# Changing a minibinder against a Rhodobium TIGR01244 family protein

The surface that this binder covers on its target, a TIGR01244 family protein from Rhodobium, combines a largely hydrophobic patch formed by helices with neighboring loops that carry prolines and charged side chains. The binder, 90 residues long, lies across it mainly with its third and fourth helices.

Target sequence: MTTFTQLTPQISISPALSETDIARAAAMGFRTILSNRPDDEPGVAFSSEAARHTAGVFGMAFHHVPVAGYEITEPDAIDAVADVLSGATGPVLMYCKSGMRSAYLWALGTVGELGLAETLQIMDRAGIDASIVEDELIERAAMAPAMADAAAYAAAV

Starting binder sequence: PSELDRAVEQMLAGVPPELREEIREALEAQLEKNGGERATPVRMNMALDLAEIEVVRRARSPEERARLIEAFRQADIALDAVHAARRARR

The predicted pose of the binder on its target:
């Protein structure tokens, strides 16, 4: 049985999902599935189209933002994930092959709003090695709006 | 040789010889952080993703980057075969 790892009250990550995993996510109260797994990646048996169909059966939104591991620091990839997360209404379950790409995309896409210290604390609690993308996290945190705006965003999430 | 050592060698079998040592080094470091000999299939997949991130961003040319990406793709295929073989033996 695939384990969902909660990062925040709104965001969890997972290894690749099966049809049964999506049903379970619906029963747990998730409202959005976000796949970061490219369909052409080795070993994909449950395509994004099949996952979208299954999520729809359970009334969940489905988004596919495919990202290879070597692409997780690309601004376009990070921004696409951030857009999905900012638009979601309710708990989101993100997945890729192992869940790690999804975790890094969450961190890079959220650090501007959440702040560097809290993002790092969440990653540490989840056992995610932030040193791999530390420079990118610092850079994205520095791109945040003025400190007052960043504080307002942190309060809203 | 341990089962983990054999799995790593299987993952590297499809990797060009000149790239194997750099990839092995990153992969073994990530595997140690992710359970070592006790790594689950999910933890081994995590280790491979992390090694790819580290190694590919150190590429010194677009040509080297492309070769590293293909090498990690081959390692990923091989790791799936390792997982399948382990499931069959249970």
């Amino acid at each position: 049985m695939t384990t969902f790892t909660q990062l925040t009250p709104q965001i969890s990550i997972s290894p690749a999902l099966s049809e049964t995993d999506i049903a379970r996510a619906a029963a747990m109260g998730f409202r959005t599935i976000l796949s970061n797994r490219p369909d052409d990646e080795p070993g994909v048996a449950f395509s994004s189209e099949a996952a979208r169909h299954t999520a729809g059966v359970f009334g969940m939104a489905f988004h596919h933002v495919p990202v290879a591991g070597y692409e997780i620091t690309e601004p376009d990839a990070i921004d696409a994930v951030a857009d999905v997360l900012s638009g979601a209404t309710g708990p989101v379950l993100m997945y890729c092959k192992s869940g790690m790409r999804s975790a890094y995309l969450w961190a890079l896409g959220t650090v501007g709003e959440l702040g560097l210290a809290e993002t790092l604390q969440i990653m540490d609690r989840a056992g995610i090695d932030a040193s791999i993308v530390e420079d990118e996290l610092i850079e994205r945190a520095a791109m945040a709006p003025a400190m007052a705006d960043a504080a307002a965003y942190a309060a809203a999430v | 040789p341990s089962e983990l050592d054999r799995a790593v060698e299987q993952m590297l079998a499809g990797v060009p010889p000149e790239l194997r040592e750099e990839i092995r080094e990153a992969l073994e470091a990530q595997l140690e952080k992710n359970g070592g000999e006790r790594a689950t299939p999910v933890r081994m997949n995590m280790a491979l993703d992390l090694a790819e991130i580290e190694v590919v961003r150190r590429a010194r040319s677009p040509e080297e980057r492309a070769r590293l990406i293909e090498a990690f793709r081959q390692a990923d295929i091989a790791l799936d075969a390792v997982h399948a073989a382990r499931r069959a033996r249970r």

Binder helix 3 crosses the patch around target Y70, M100, Y104 and I132, while helix 4 meets the loops bearing target P42 and K97. All structures and shifts in binding described here are computational predictions, not experimental observations. Each mutant is made from the best design so far, called the template, and compared with it.

## E52L

What happens when leucine replaces E52 in binder helix 3?

The change is predicted to weaken binding. The glutamate only grazes target G69 and Y70, whereas leucine rests against both. Closer contact therefore brings no benefit here, and the contacts alone do not explain the loss.

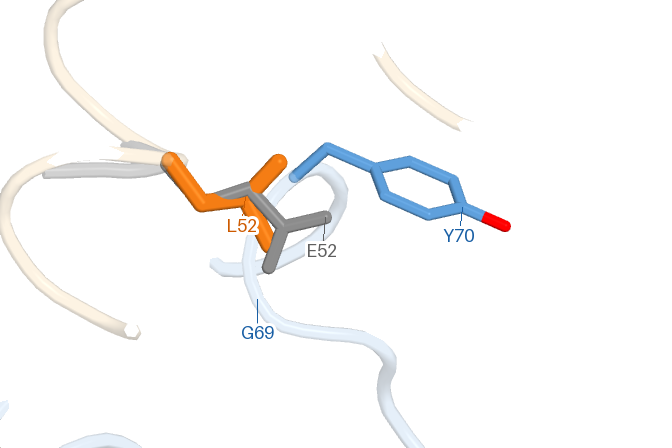
E52L beside target G69 and Y70, with the old side chain in gray, the new one in orange and target residues in blue. Throughout, dashed lines are the polar contacts of just the one model drawn; the discussion ignores those that don't recur across predictions.

## L50W

How does tryptophan fare in place of L50 in binder helix 3?

It is predicted to weaken binding. Both side chains lie against target M100, Y104 and I132, and tryptophan adds a hydrogen bond to Y104. Its large, rigid ring may fit this hydrophobic site less comfortably than leucine, outweighing the new bond.

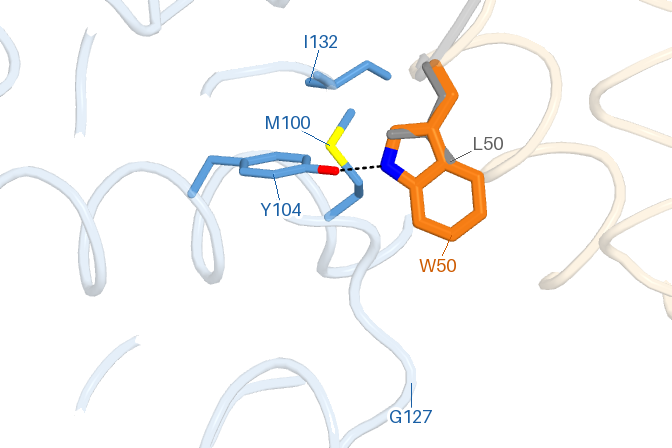
L50W among target M100, Y104, G127 and I132.

## D80K

What does reversing the charge of D80, in binder helix 4, do?

D80K is predicted to weaken binding greatly. The aspartate forms a salt bridge with target K97, while the mutant cannot be placed reliably on the target. A likely reason is that lysine facing lysine turns attraction into repulsion.

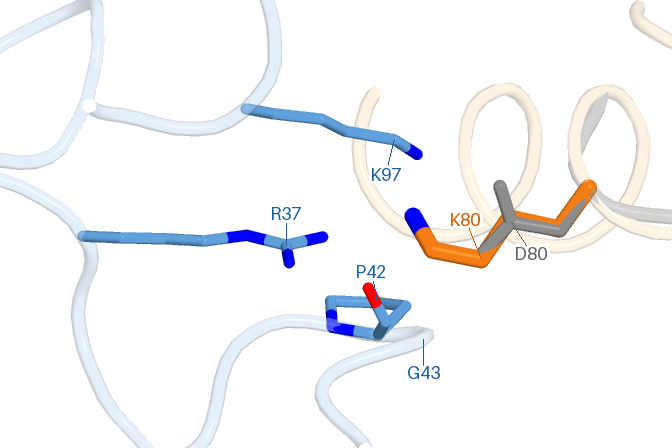
D80K, laid onto the template's pose, near target R37, P42, G43 and K97.

## M46L

Does it matter whether binder position 46, in helix 3, holds methionine or leucine?

It does: M46L is predicted to weaken binding. Methionine touches target S98 and M100, but leucine reaches only M100. Both are hydrophobic, so the difference probably lies in shape, with the flexible, unbranched methionine following the surface more closely.

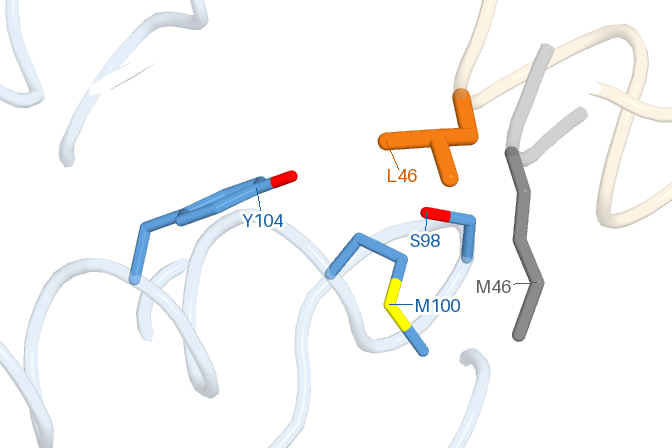
M46L with target S98, M100 and Y104.

## R57Y

What follows when R57 in binder helix 3 becomes tyrosine?

Binding is predicted to weaken sharply. Arginine donates a hydrogen bond to the backbone of target I132 and forms a salt bridge with target E136. Tyrosine touches E136 and hydrogen-bonds to it, but supplies neither the positive charge nor the backbone bond, which probably accounts for the loss.

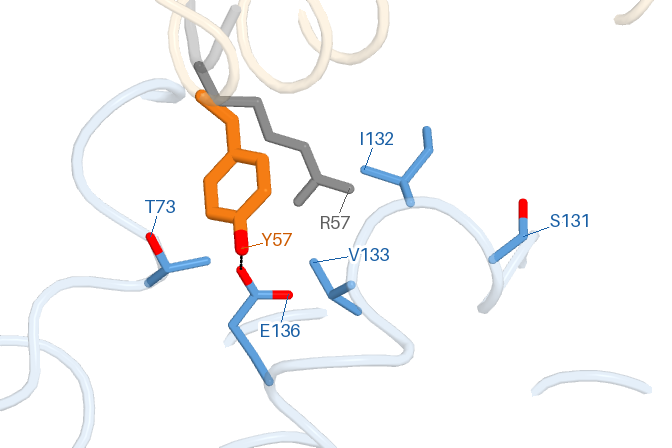
R57Y near target T73, I132, V133 and E136.

## E37D and N45W

How does the binder respond to E37D in a loop together with N45W in helix 3?

The pair is predicted to leave binding about the same, and neither change is kept. Binder position 37 has no lasting contact with the target in either form. Binder N45 lies against target K97, and tryptophan extends that contact to S98. Binder D49 and D76 also settle against target R101 and K97, respectively, without a net benefit.

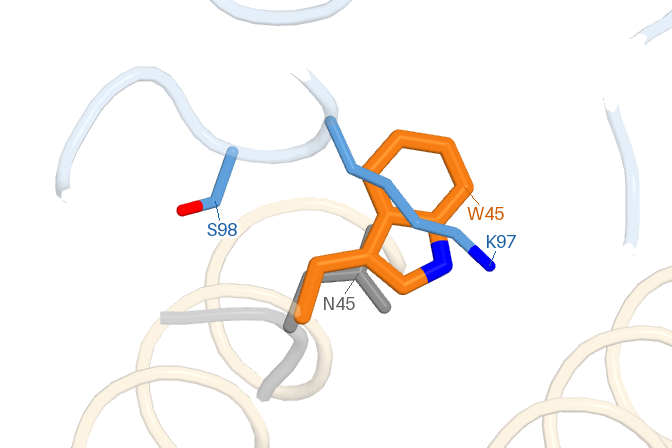
N45W beside target K97 and S98.

## D76N and I77P

What is the effect of the adjacent changes D76N and I77P in binder helix 4?

Together they are predicted to weaken binding greatly. In the template both residues touch target P42, and D76 forms a salt bridge with target K97 while sitting near the like charge of target E41. The mutant has no dependable bound arrangement. Proline may disrupt the helix and asparagine cannot form the salt bridge, but their effects cannot be separated.

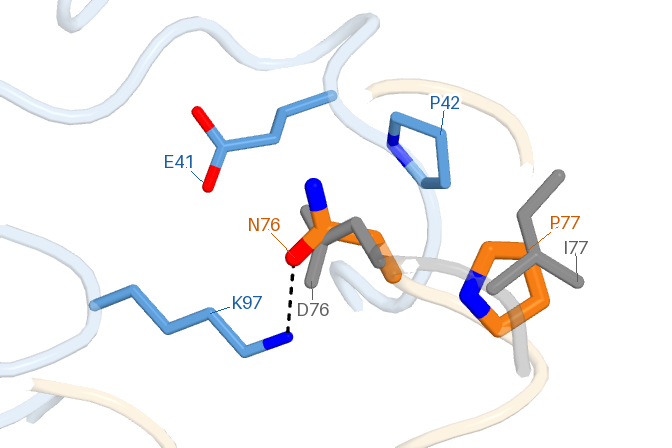
D76N and I77P with target E41, P42 and K97.

## K33N and V42E

What comes of combining K33N in binder helix 2 with V42E in helix 3?

This mutant is predicted to strengthen binding and becomes the template. Binder K33 gives up a salt bridge with target D129, and V42 its contact with target P15; neither replacement touches the target consistently. Elsewhere, binder R65 comes to rest against target Y70. These contacts do not readily explain the gain, and neither change can be credited alone.

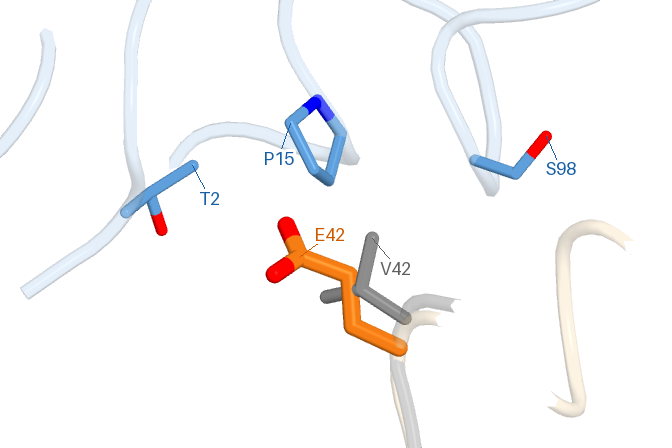
V42E near target T2, P15 and S98.

## N34L and N45I

What if two binder asparagines turn hydrophobic, through N34L in helix 2 and N45I in helix 3?

Binding is predicted to stay roughly level, so the template stands. Binder position 34 has no persistent target contact before or after. Isoleucine at 45, like tryptophan earlier, touches target S98 as well as K97, while binder D80 loses its salt bridge to K97. Position 45 seems tolerant, although it has not been changed alone.

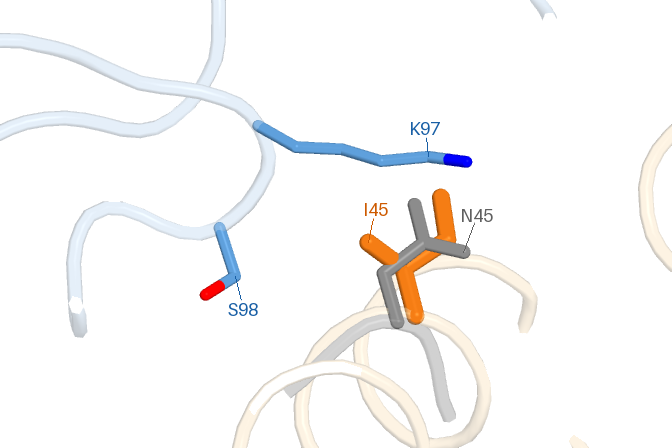
N45I beside target K97 and S98.

## D49L

How does leucine do in place of D49 in binder helix 3?

D49L is predicted to weaken binding severely. Aspartate hydrogen-bonds to target S98 and pairs with the charge of target R101, whereas leucine merely leans against target G69, M100 and R101. Binder L50 also loses touch with target M100, I53 with target Y104, and R65 with the backbone of target Y70. This spot appears to need a polar, probably acidic, partner despite its hydrophobic neighbors.

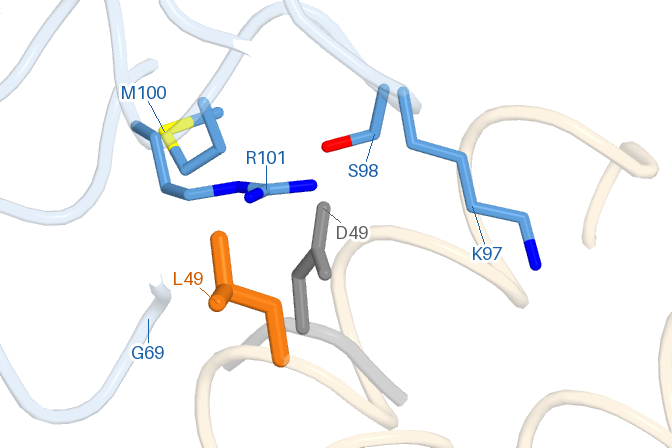
D49L among target G69, S98, M100 and R101.

## D80N

What happens when binder D80 becomes a neutral asparagine?

The change is predicted to strengthen binding and joins the template. The salt bridge with target K97 gives way to hydrogen bonds with K97 and the backbone of target P42, although binder R65 leaves target Y70. Unlike a charged aspartate, an amide can donate as well as accept hydrogen bonds, which plausibly lets it link these loops.

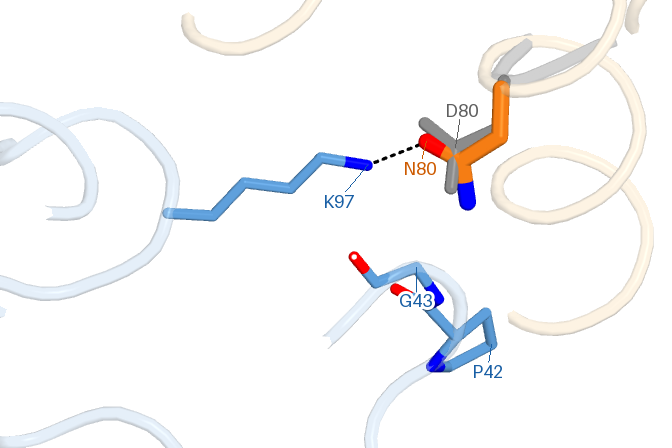
D80N with target P42, G43 and K97.

## N80S

How does the smaller serine compare at the same binder position?

N80S is predicted to weaken binding, so asparagine stays. The hydrogen bonds to target P42 and K97 disappear, and serine only brushes target G43. Polarity alone seems insufficient without the reach of the amide.

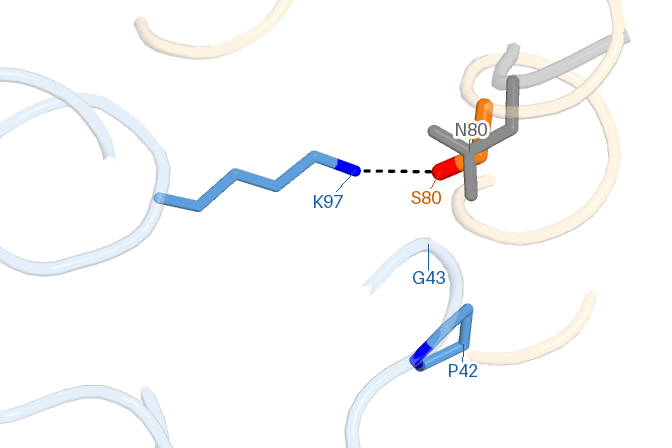
N80S with target P42, G43 and K97.

## M46F

What does an aromatic ring do in place of binder M46?

With M46F, binding is predicted to weaken. In this template methionine touches target M100, and phenylalanine adds target Y104. Binder E42 and E52 gain contact with target P15 and Y70, respectively, but binder D49 loses its hydrogen bonding to target S98, and I53 parts from Y104. As with leucine, a less adaptable shape may be at fault.

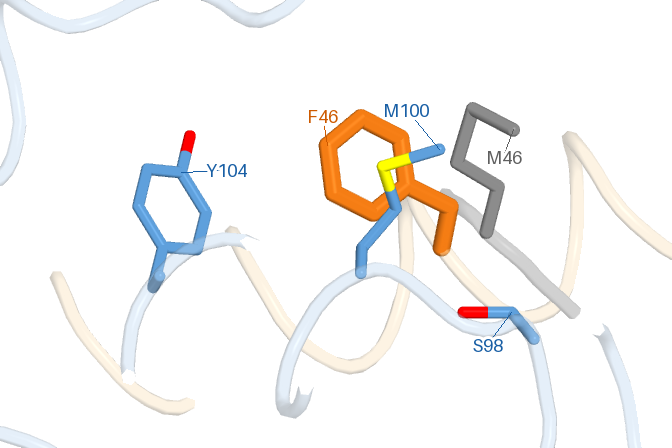
M46F with target S98, M100 and Y104.

## I53F

What results when phenylalanine replaces I53 in binder helix 3?

I53F is predicted to strengthen binding and is carried forward. Isoleucine contacts target G69, I72, Y104 and I132. The ring keeps I72 and I132 and exchanges the others for target Y70, T73 and V133, suggesting a better fit to this side of the hydrophobic patch. Binder E42 meets target P15 and E52 meets Y70, while binder D49 loses its hydrogen bonding to target S98. Those same shifts accompany M46F, so they are unlikely to decide either outcome.

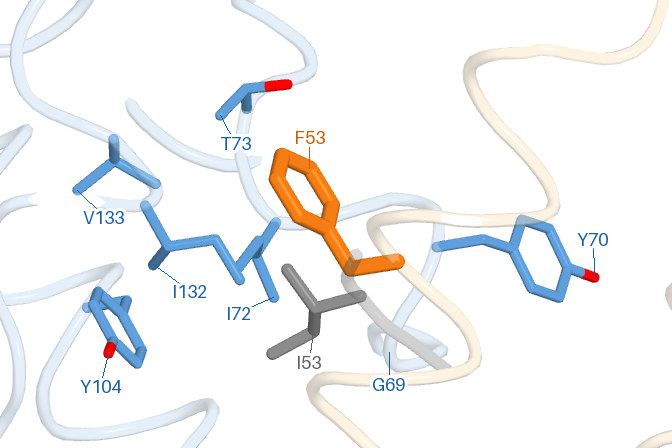
I53F among target G69, Y70, I72, T73, Y104, I132 and V133.

## F53Q

How does glutamine fare at binder position 53?

F53Q is predicted to weaken binding greatly. Where phenylalanine nestles among target Y70, I72, T73, I132 and V133, the mutant yields no trustworthy placement. A polar amide is presumably a poor match for a site that accommodates isoleucine and phenylalanine.

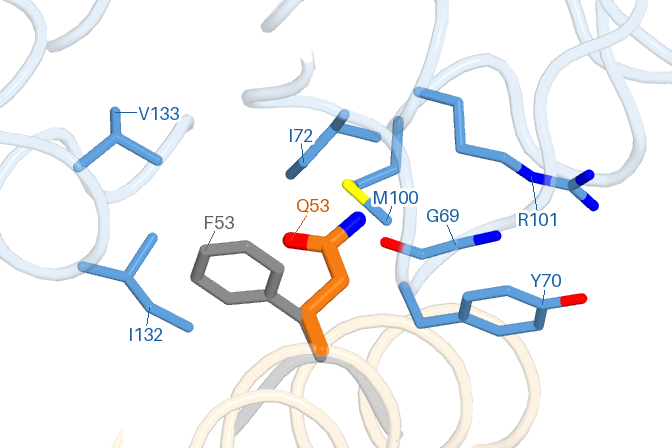
F53Q, laid onto the template's pose, near target Y70, I72, I132 and V133.

## E52P

What happens when binder E52 becomes proline?

A large weakening of binding is predicted. Glutamate lies against target Y70 in this template, but proline hardly reaches it, and the binder shifts on the target. Binder E42 and N45 leave target P15 and K97, and binder R57 loses its salt bridge with target E136. New links from binder D49, R65 and F72 to target S98, E74 and Y70, respectively, do not compensate. Proline lacks the backbone hydrogen that a helix relies on, so it probably distorts helix 3.

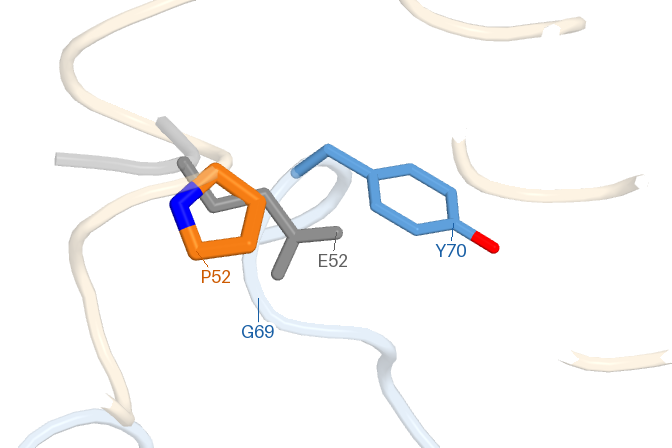
E52P beside target G69 and Y70.

## What this target wants from a binder

The best design carries K33N, V42E, I53F and D80N, which together are predicted to strengthen binding greatly over the start, with a confidently modelled interface.

Final binder sequence: PSELDRAVEQMLAGVPPELREEIREALEAQLENNGGERATPERMNMALDLAEFEVVRRARSPEERARLIEAFRQADIALNAVHAARRARR

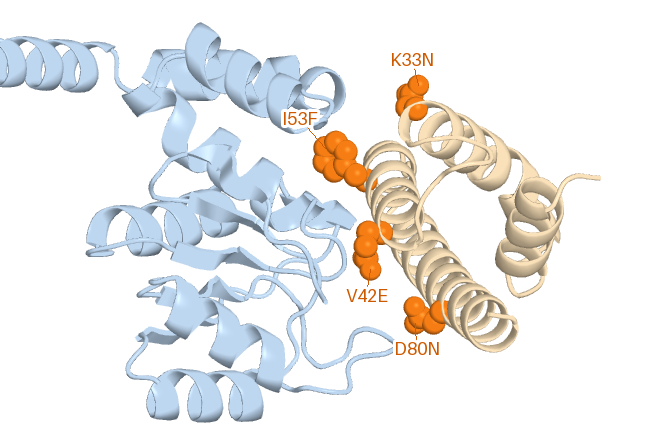
The whole final complex, with the target in pale blue, the binder in pale orange and side chains that differ from the start as orange spheres.

Along binder helix 3, the predictions favor hydrophobic side chains matched to their sites: flexible methionine at 46, leucine at 50, and phenylalanine at 53 against target I72, I132 and their neighbors. They also favor complementary charges around this core, with aspartate at 49 facing target R101 and arginine at 57 facing target E136.

On binder helix 4, they favor asparagine at 80, linking target K97 to the backbone of P42, with binder D76 and I77 retained alongside. Binder N33 and E42 are supported only as a pair, and position 45 appears permissive.

The predictions argue against proline within the contacting helices, a positive charge or a very short side chain at 80, a polar residue at 53, and removing the charges at 49 or 57. Extra contact is no guarantee either: leucine at 52, tryptophan at 50 and phenylalanine at 46 all add interactions, yet each is predicted to weaken binding.